Scientist: This site on an HPr family phosphocarrier protein from Eubacteriales mixes acidic side chains, hydrophobic groups and exposed backbone. How can a nanobody cover the greasy parts while satisfying the polar ones?

The target is: MLQYNIHLRTVNDFRNYANMIVRFNIAGFVRVRKEEINMYDILEIMSQGPVDSMILNLTKYTPAQIPELEHYMEEANFFNDLNTEDVSNIA

The starting nanobody is: QVQLVESGGGLVQAGGSLRLSCAASGFTFDVWRMEWYRQAPGKEREGLAFILGGGHGTRYADSVKGRFTISRDNAKNTVYLQMNSLKPEDTAVYYCNVRDRESYSSAENYWGQGTQVTVSA

Computed backbone of the complex, before any changes:
Amino acid sequence: MLQYNIHLRTVNDFRNYANMIVRFNIAGFVRVRKEEINMYDILEIMSQGPVDSMILNLTKYTPAQIPELEHYMEEANFFNDLNTEDVSNIA
Amino acid sequence: QVQLVESGGGLVQAGGSLRLSCAASGFTFDVWRMEWYRQAPGKEREGLAFILGGGHGTRYADSVKGRFTISRDNAKNTVYLQMNSLKPEDTAVYYCNVRDRESYSSAENYWGQGTQVTVSA
């Protein structure tokens, strides 16, 4: 299982998230505030509001797509930077 | 119990190269983002690079971009930092870290003991 700590803060972030789950052959769940939400339940994810930290858990994925998926998430700016005080200090 | 052990530090002349290693144990290494940091005397700890659990997504601080390369070998539970074109300003203790682990209690980040890198003019 692959796990990613991502943030979704803007409408564009949610759009990029929605495009990600359509583009890649992935399945799993997100965890935020101890709630587990199916990663395809976009309305429930959006109902959380802007999220500084959620754990994306990929339970199914195509190994050959992982390089492109990780590149996509970097370009979409889902990850906190190295020198921020964010999730590393709070979570 | 999570353990991180850095090695590969030493004394090197400016313009030289070193490769640091971080051996990890006590957790599922191939699911978590791994990071390198450094701290010089009298300075704040500086994040240098991260690598995602799949081993492909990477990011670098501007201070080291183009000179340092992070990589990982998930079969060996090891993350590497290849440091090229070293400068005296790179003199510091270098640390690896795993911090995207929500399941850890009050110690949300795990740090190694560090390895000293000294770059002479």
């Amino acid at each position: 299982m692959l796990q990613y700590n991502i943030h979704l803060r803007t409408v564009n972030d949610f759009r990029n998230y929605a495009n990600m789950i359509v583009r890649f052959n992935i399945a799993g769940f997100v965890r935020v505030r101890k709630e587990e939400i199916n990663m395809y339940d976009i309305l429930e994810i959006m109902s959380q509001g802007p999220v500084d930290s959620m754990i994306l858990n990929l339970t199914k994925y195509t190994p050959a797509q992982i390089p492109e998926l990780e590149h996509y998430m970097e370009e979409a700016n889902f990850f906190n930077d190295l020198n921020t005080e964010d999730v590393s200090n709070i979570a | 119990q999570v353990q991180l052990v850095e090695s590969g530090g030493g004394l090197v002349q400016a313009g030289g190269s070193l490769r640091l290693s971080c051996a990890a144990s006590g957790f599922t290494f191939d699911v978590w983002r791994m990071e390198w940091y450094r701290q010089a005397p009298g300075k704040e700890r500086e994040g240098l690079a991260f690598i995602l659990g799949g081993g492909h997504g990477t990011r670098y601080a501007d201070s080291v971009k183009g000179r340092f390369t992070i990589s990982r070998d998930n079969a060996k539970n090891t993350v590497y930092l290849q440091m090229n074109s070293l400068k005296p300003e790179d003199t510091a203790v270098y640390y690896c870290n795993v911090r995207d682990r929500e399941s850890y209690s009050s110690a949300e980040n795990y740090w190694g003991q560090g390895t000293q890198v000294t770059v002479s003019a």

Colleague: Every structure and verdict on binding here comes from computation, not experiment. Numbering is sequential along each chain, with no antibody scheme.

Scientist: What does R101Y in the nanobody's CDR3 do?

Colleague: The mutant is more likely to bind, by the model, and becomes the running best. Arginine has no stable partner, whereas tyrosine hydrogen-bonds to the target's N5 and rests against N5 and I55. Its ring plausibly suits that strand surface. The binder's E102 and Y104 also gain hydrogen bonds to target R31 and E36, respectively.

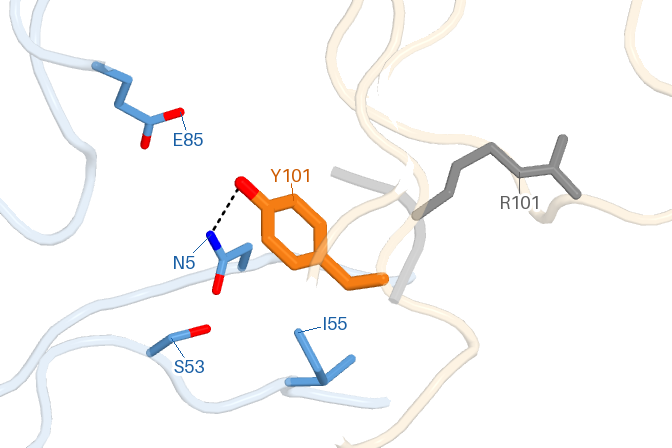
R101Y near target N5, S53, I55 and E85, with the old side chain gray, the new orange and target residues blue. Each close-up shows one of several predicted models, with close polar atoms joined by dashes; the text follows the consensus of the predictions, so the two can differ.

Scientist: And G54R, in CDR2?

Colleague: Predicted binding becomes far less likely. The glycine backbone hydrogen-bonds to E70 on a target helix, but with arginine no reliable pose emerges. The loop may need glycine's small size or flexibility.

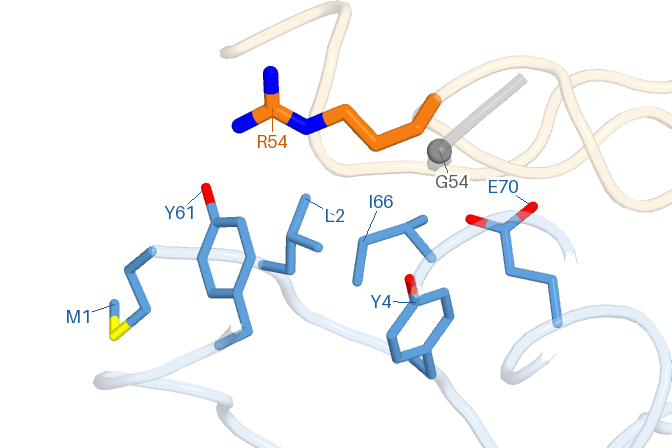
G54R near target Y4, I66 and E70.

Scientist: What about L52D, in the same loop?

Colleague: By the model, it is far less likely to bind. Leucine nestles against the target's Y4, E70 and F79, while the mutant cannot be placed with confidence. A negative charge probably sits badly between aromatic rings and another acid.

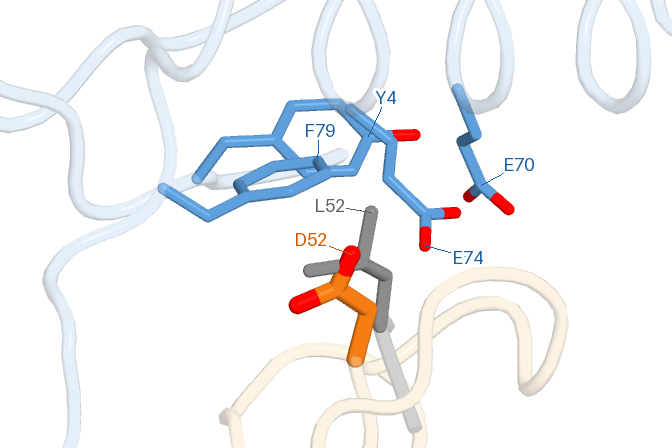
L52D among target Y4, E70, E74 and F79.

Scientist: How does F29Y fare in CDR1?

Colleague: The modelled chance of binding stays about level, so the change is not kept. Phenylalanine makes no lasting contact, and tyrosine only grazes the target's M1. Binder W32 gains a hydrogen bond to target Q3, perhaps offset by binder Y104 losing its bond to E36.

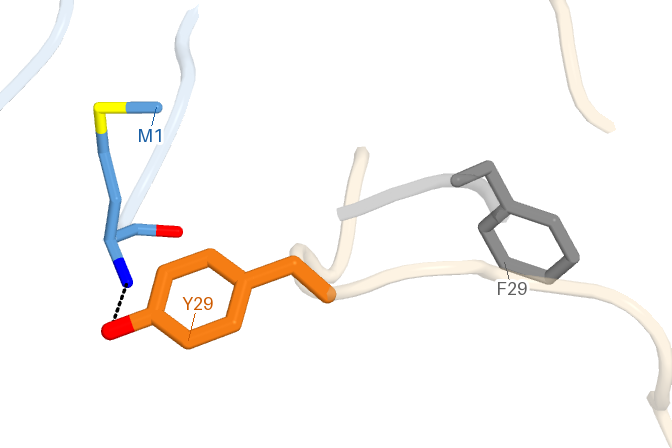
F29Y near target M1, with the old binder laid onto the new pose.

Scientist: And G47T, in the framework?

Colleague: The model makes binding far less likely. Glycine's backbone hydrogen bond to the target's N83 gives way to threonine lying against L82. CDR3 also loses contacts with target R31 and E36, suggesting that the added bulk shifts the binder.

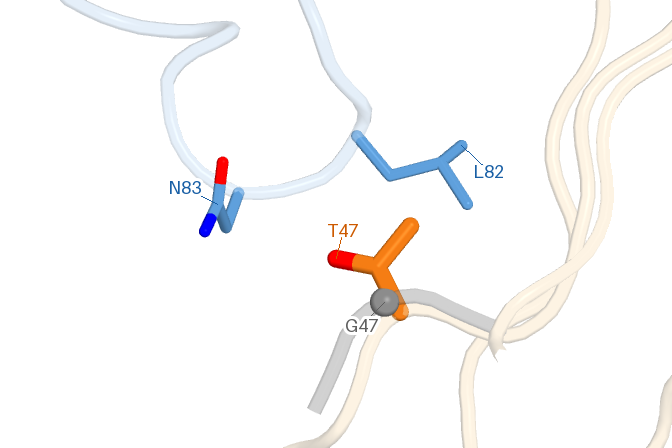
G47T beside target L82 and N83.

Scientist: What comes of reversing a CDR3 charge with E102R?

Colleague: This mutant is predicted to be more likely to bind, and it becomes the running best, retaining Y101. Either residue bonds through its backbone to the target's R31, and binder Y104 loses its bond to E36, so the contacts don't explain the gain.

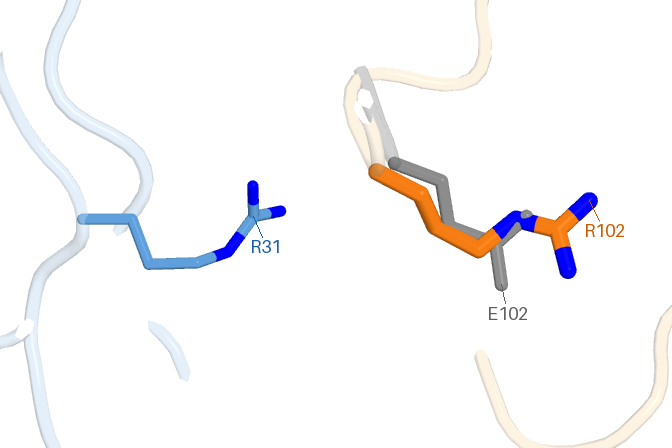
E102R beside target R31.

Scientist: And A107T, further along CDR3?

Colleague: It is less likely to bind, by the model. Alanine has no settled contact and threonine just brushes the target's N89, leaving the cause unclear.

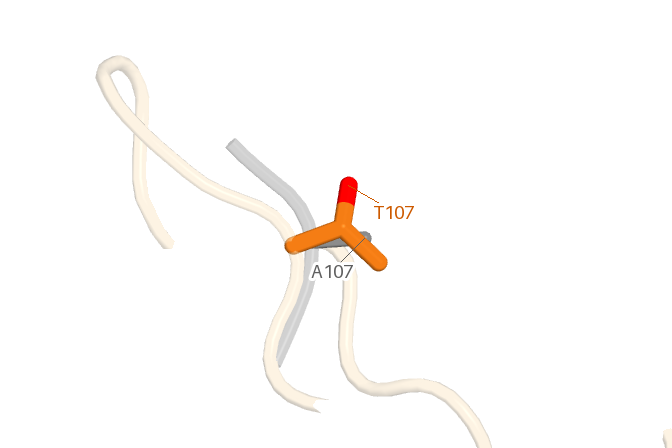
A107T, with no target residue close enough to be drawn.

Scientist: Suppose F29Y comes together with S106R and E108V in CDR3?

Colleague: Binding is more likely in the model, and all three join the running best. Where F29 now skims the target's M1, Y29 makes a hydrogen bond between their backbones. S106 and E108 lack stable partners, but R106 forms a salt bridge with target D86 and lies against N89, while V108 meets A91. Binder A107 and N109 gain backbone hydrogen bonds to N89, and W32 gains a bond to target Q3.

Adding a positive charge and removing an acid plausibly helps CDR3 hold the target's acidic tail. Still, no single change can take the credit, and F29Y alone makes little difference in the earlier design.

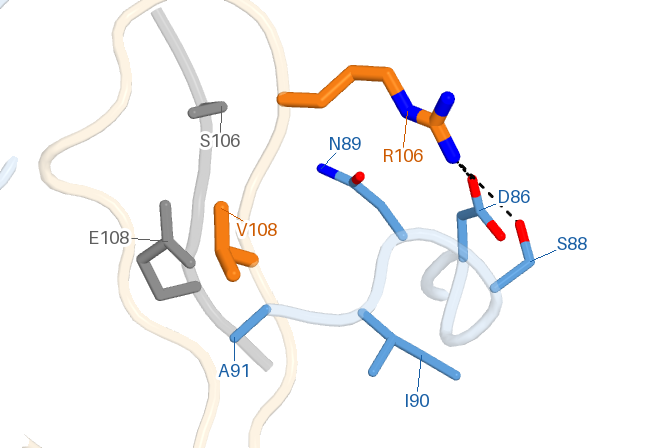
S106R and E108V beside target D86, S88, N89, I90 and A91.

Scientist: What does Y110N do at the end of CDR3?

Colleague: It leaves the nanobody far less likely to bind, by the model. Tyrosine covers the target's A91, whereas the smaller asparagine finds no steady partner. Despite new framework contacts with target L82, others with V87, E74 and D81 disappear. The ring may help seat the tail.

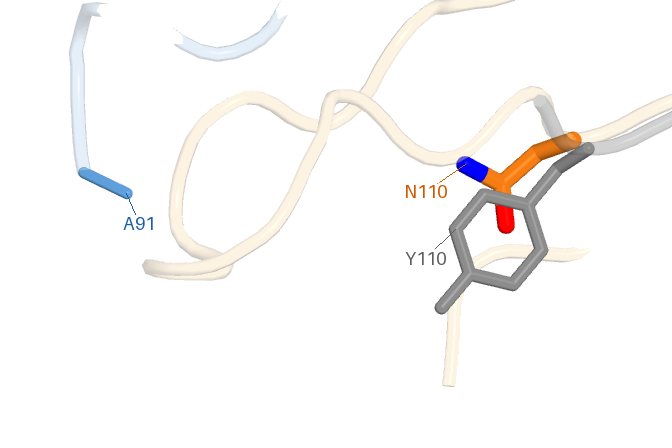
Y110N near target A91.

Scientist: Back in the framework, what about G47M?

Colleague: The prediction is that it is far less likely to bind. Methionine keeps the backbone bond to the target's N83 and adds contact with L82, but contacts with target I55, N80 and D81 are lost. Keeping that bond is apparently not enough, which points toward bulk as the problem.

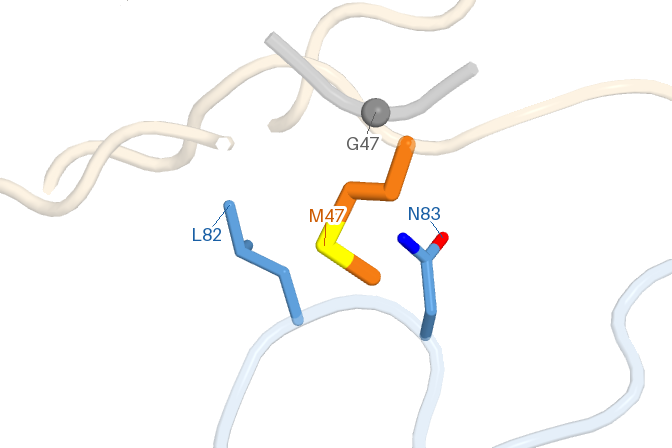
G47M beside target L82 and N83.

Scientist: And F50W, in CDR2?

Colleague: Modelled binding becomes less likely. Phenylalanine rests on the target's L82. Tryptophan also reaches F79 and hydrogen-bonds to the N80 backbone, but binder R33 trades its own N80 bond for a salt bridge with target E85. Binder E35 ends up near that same acid, so repulsion may outweigh the gains.

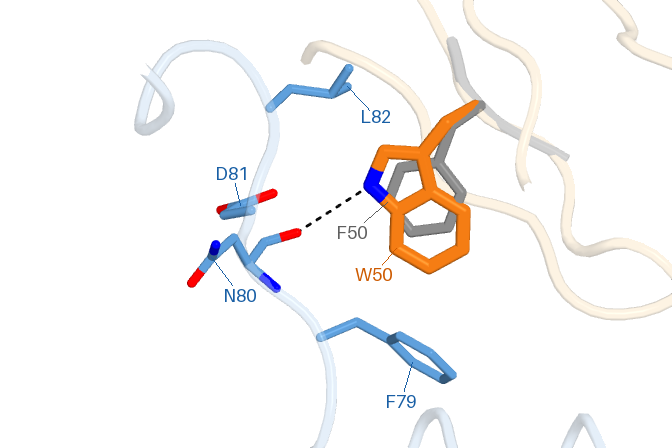
F50W near target F79, N80, D81 and L82.

Scientist: How about N109V, in CDR3?

Colleague: That mutant is far less likely to bind, according to the model. Asparagine hydrogen-bonds to the target's backbone at D86 and N89, leans on V87, and pairs its own backbone with N89 and A91. Valine only skims N89 through A91. Its side chain cannot hydrogen-bond, which probably undoes the network.

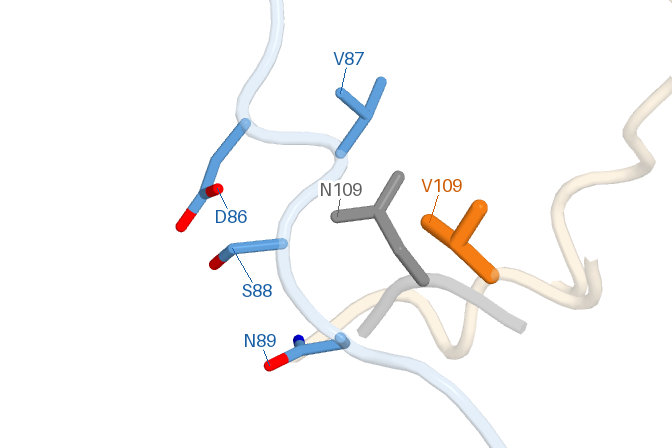
N109V beside target D86, V87, S88 and N89.

Scientist: What happens with G55R, in CDR2?

Colleague: The model finds binding far less likely. Glycine has only a glancing contact with the target's E70, yet arginine leaves no trustworthy pose. As at binder position 54, loop shape may matter more than complementary charge.

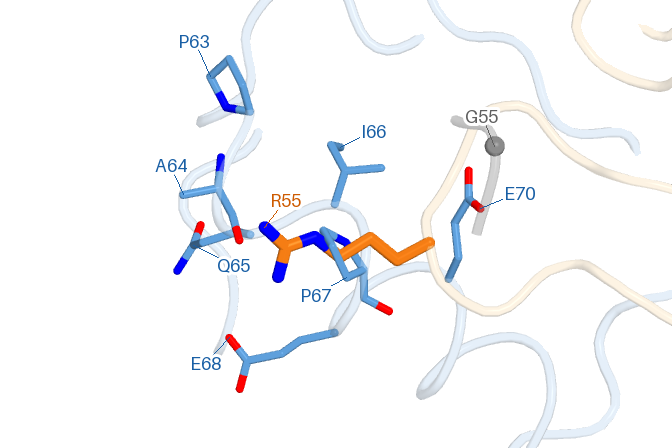
G55R laid onto the earlier design's pose, near target I66, P67, E68 and E70.

Scientist: And an aromatic ring in CDR2, with L52Y?

Colleague: It is far less likely to bind, by the model. Tyrosine retains leucine's contacts with the target's Y4 and F79 and bonds to the N5 backbone, but leaves E70. Although other contacts appear, CDR1 loses backbone bonds to target M1 and packing against Q3. The larger ring may displace the binder.

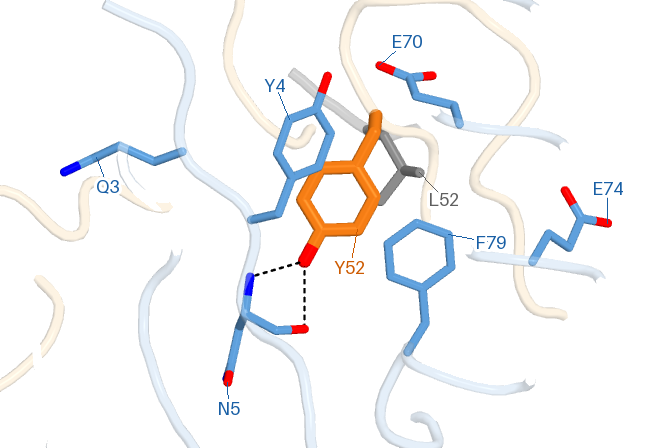
L52Y among target Y4, N5, E70 and F79.

Scientist: What does the framework change E46S do?

Colleague: Predicted binding is about as likely as before, so the running best stands. Both residues merely graze the target's N83, and binder Y37 loses contact with target V87 at little apparent cost.

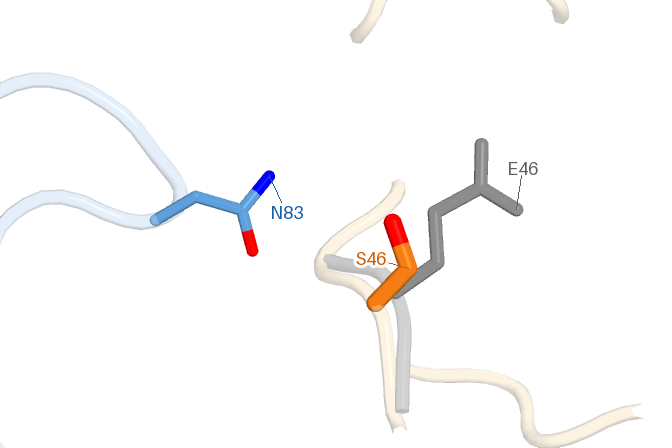
E46S near target N83.

Scientist: How does G47T fare on the present running best?

Colleague: It comes out less likely to bind in the model. Threonine touches the target's L82 and replaces glycine's backbone bond to N83 with another hydrogen bond to that residue. Every substitution tried here adds contact with L82 and fares worse, consistent with crowding.

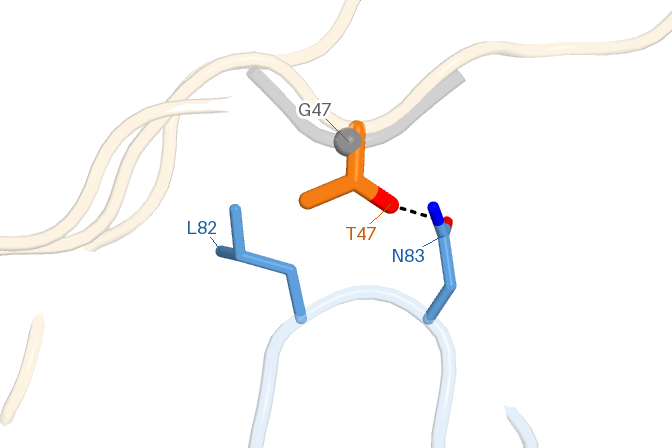
G47T beside target L82 and N83.

Scientist: And L52M, in CDR2?

Colleague: By the model, binding is far less likely. Methionine meets the target's Y4, E70 and F79 just as leucine does, and only binder T58's backbone bond to target E74 is lost. That hardly explains so large a drop, though leucine's branched shape may fit best.

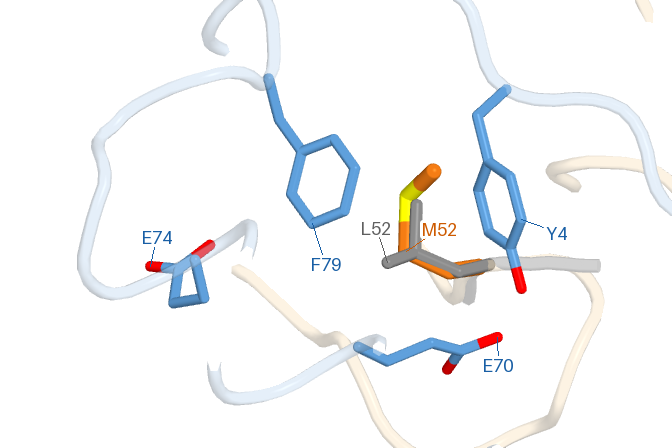
L52M among target Y4, E70, E74 and F79.

Scientist: What about R102T, in CDR3?

Colleague: The mutant is predicted to be less likely to bind. In this running best, arginine has no persistent contact. Threonine makes a backbone bond to the target's R31, and binder F50 gains contact with target E74, so the contacts don't account for the decline. Arginine's advantage over both glutamate and threonine may reflect longer-range attraction to an acidic target.

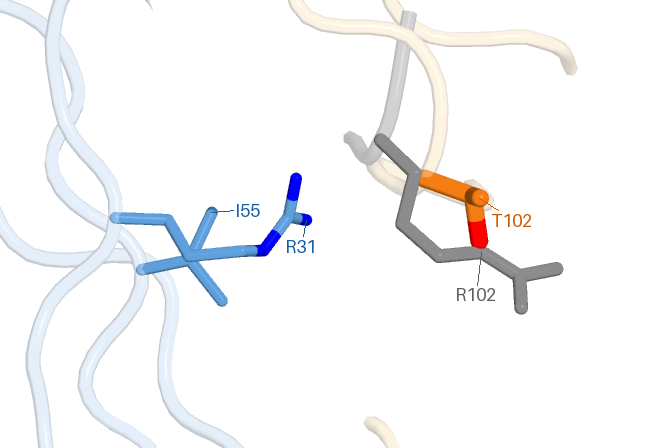
R102T near target R31 and I55.

Scientist: Which design is best overall?

Colleague: The one carrying F29Y, R101Y, E102R, S106R and E108V. It has a confidently predicted interface and is far more likely to bind than the start, by the model.

Its sequence is: QVQLVESGGGLVQAGGSLRLSCAASGFTYDVWRMEWYRQAPGKEREGLAFILGGGHGTRYADSVKGRFTISRDNAKNTVYLQMNSLKPEDTAVYYCNVRDYRSYSRAVNYWGQGTQVTVSA

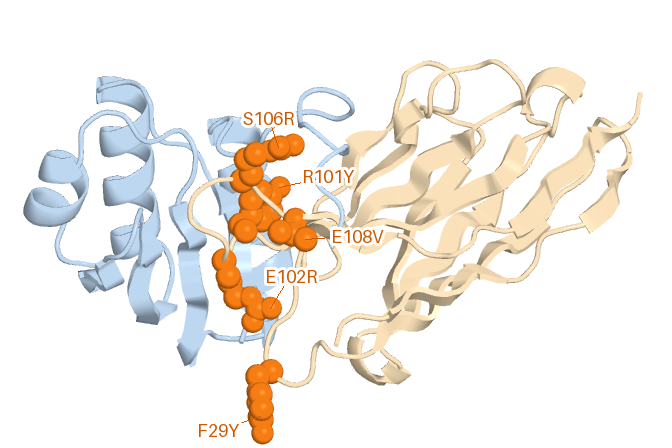
The final complex, with the target pale blue, the binder pale orange and side chains that differ from the start as orange spheres.

Scientist: So what does this target want from a binder?

Colleague: The predictions favor CDR1 backbone pairing with the target's N-terminus, and aromatic binder residues W32 and Y101 against its strands. Along the target's tail, they favor binder R99 and R106 opposite the acids, N109 bonding to backbone, and hydrophobic cover from Y37, V108, Y110 and W111. Arginine is also preferred at binder position 102.

Elsewhere in the binder, they favor leucine at 52, phenylalanine at 50, and glycine at 47, 54 and 55, with the CDR2 backbone meeting the target's E70 and E74. They argue against adding bulk at those glycines, replacing L52 even with a similar side chain, or removing the tail contacts of N109 and Y110.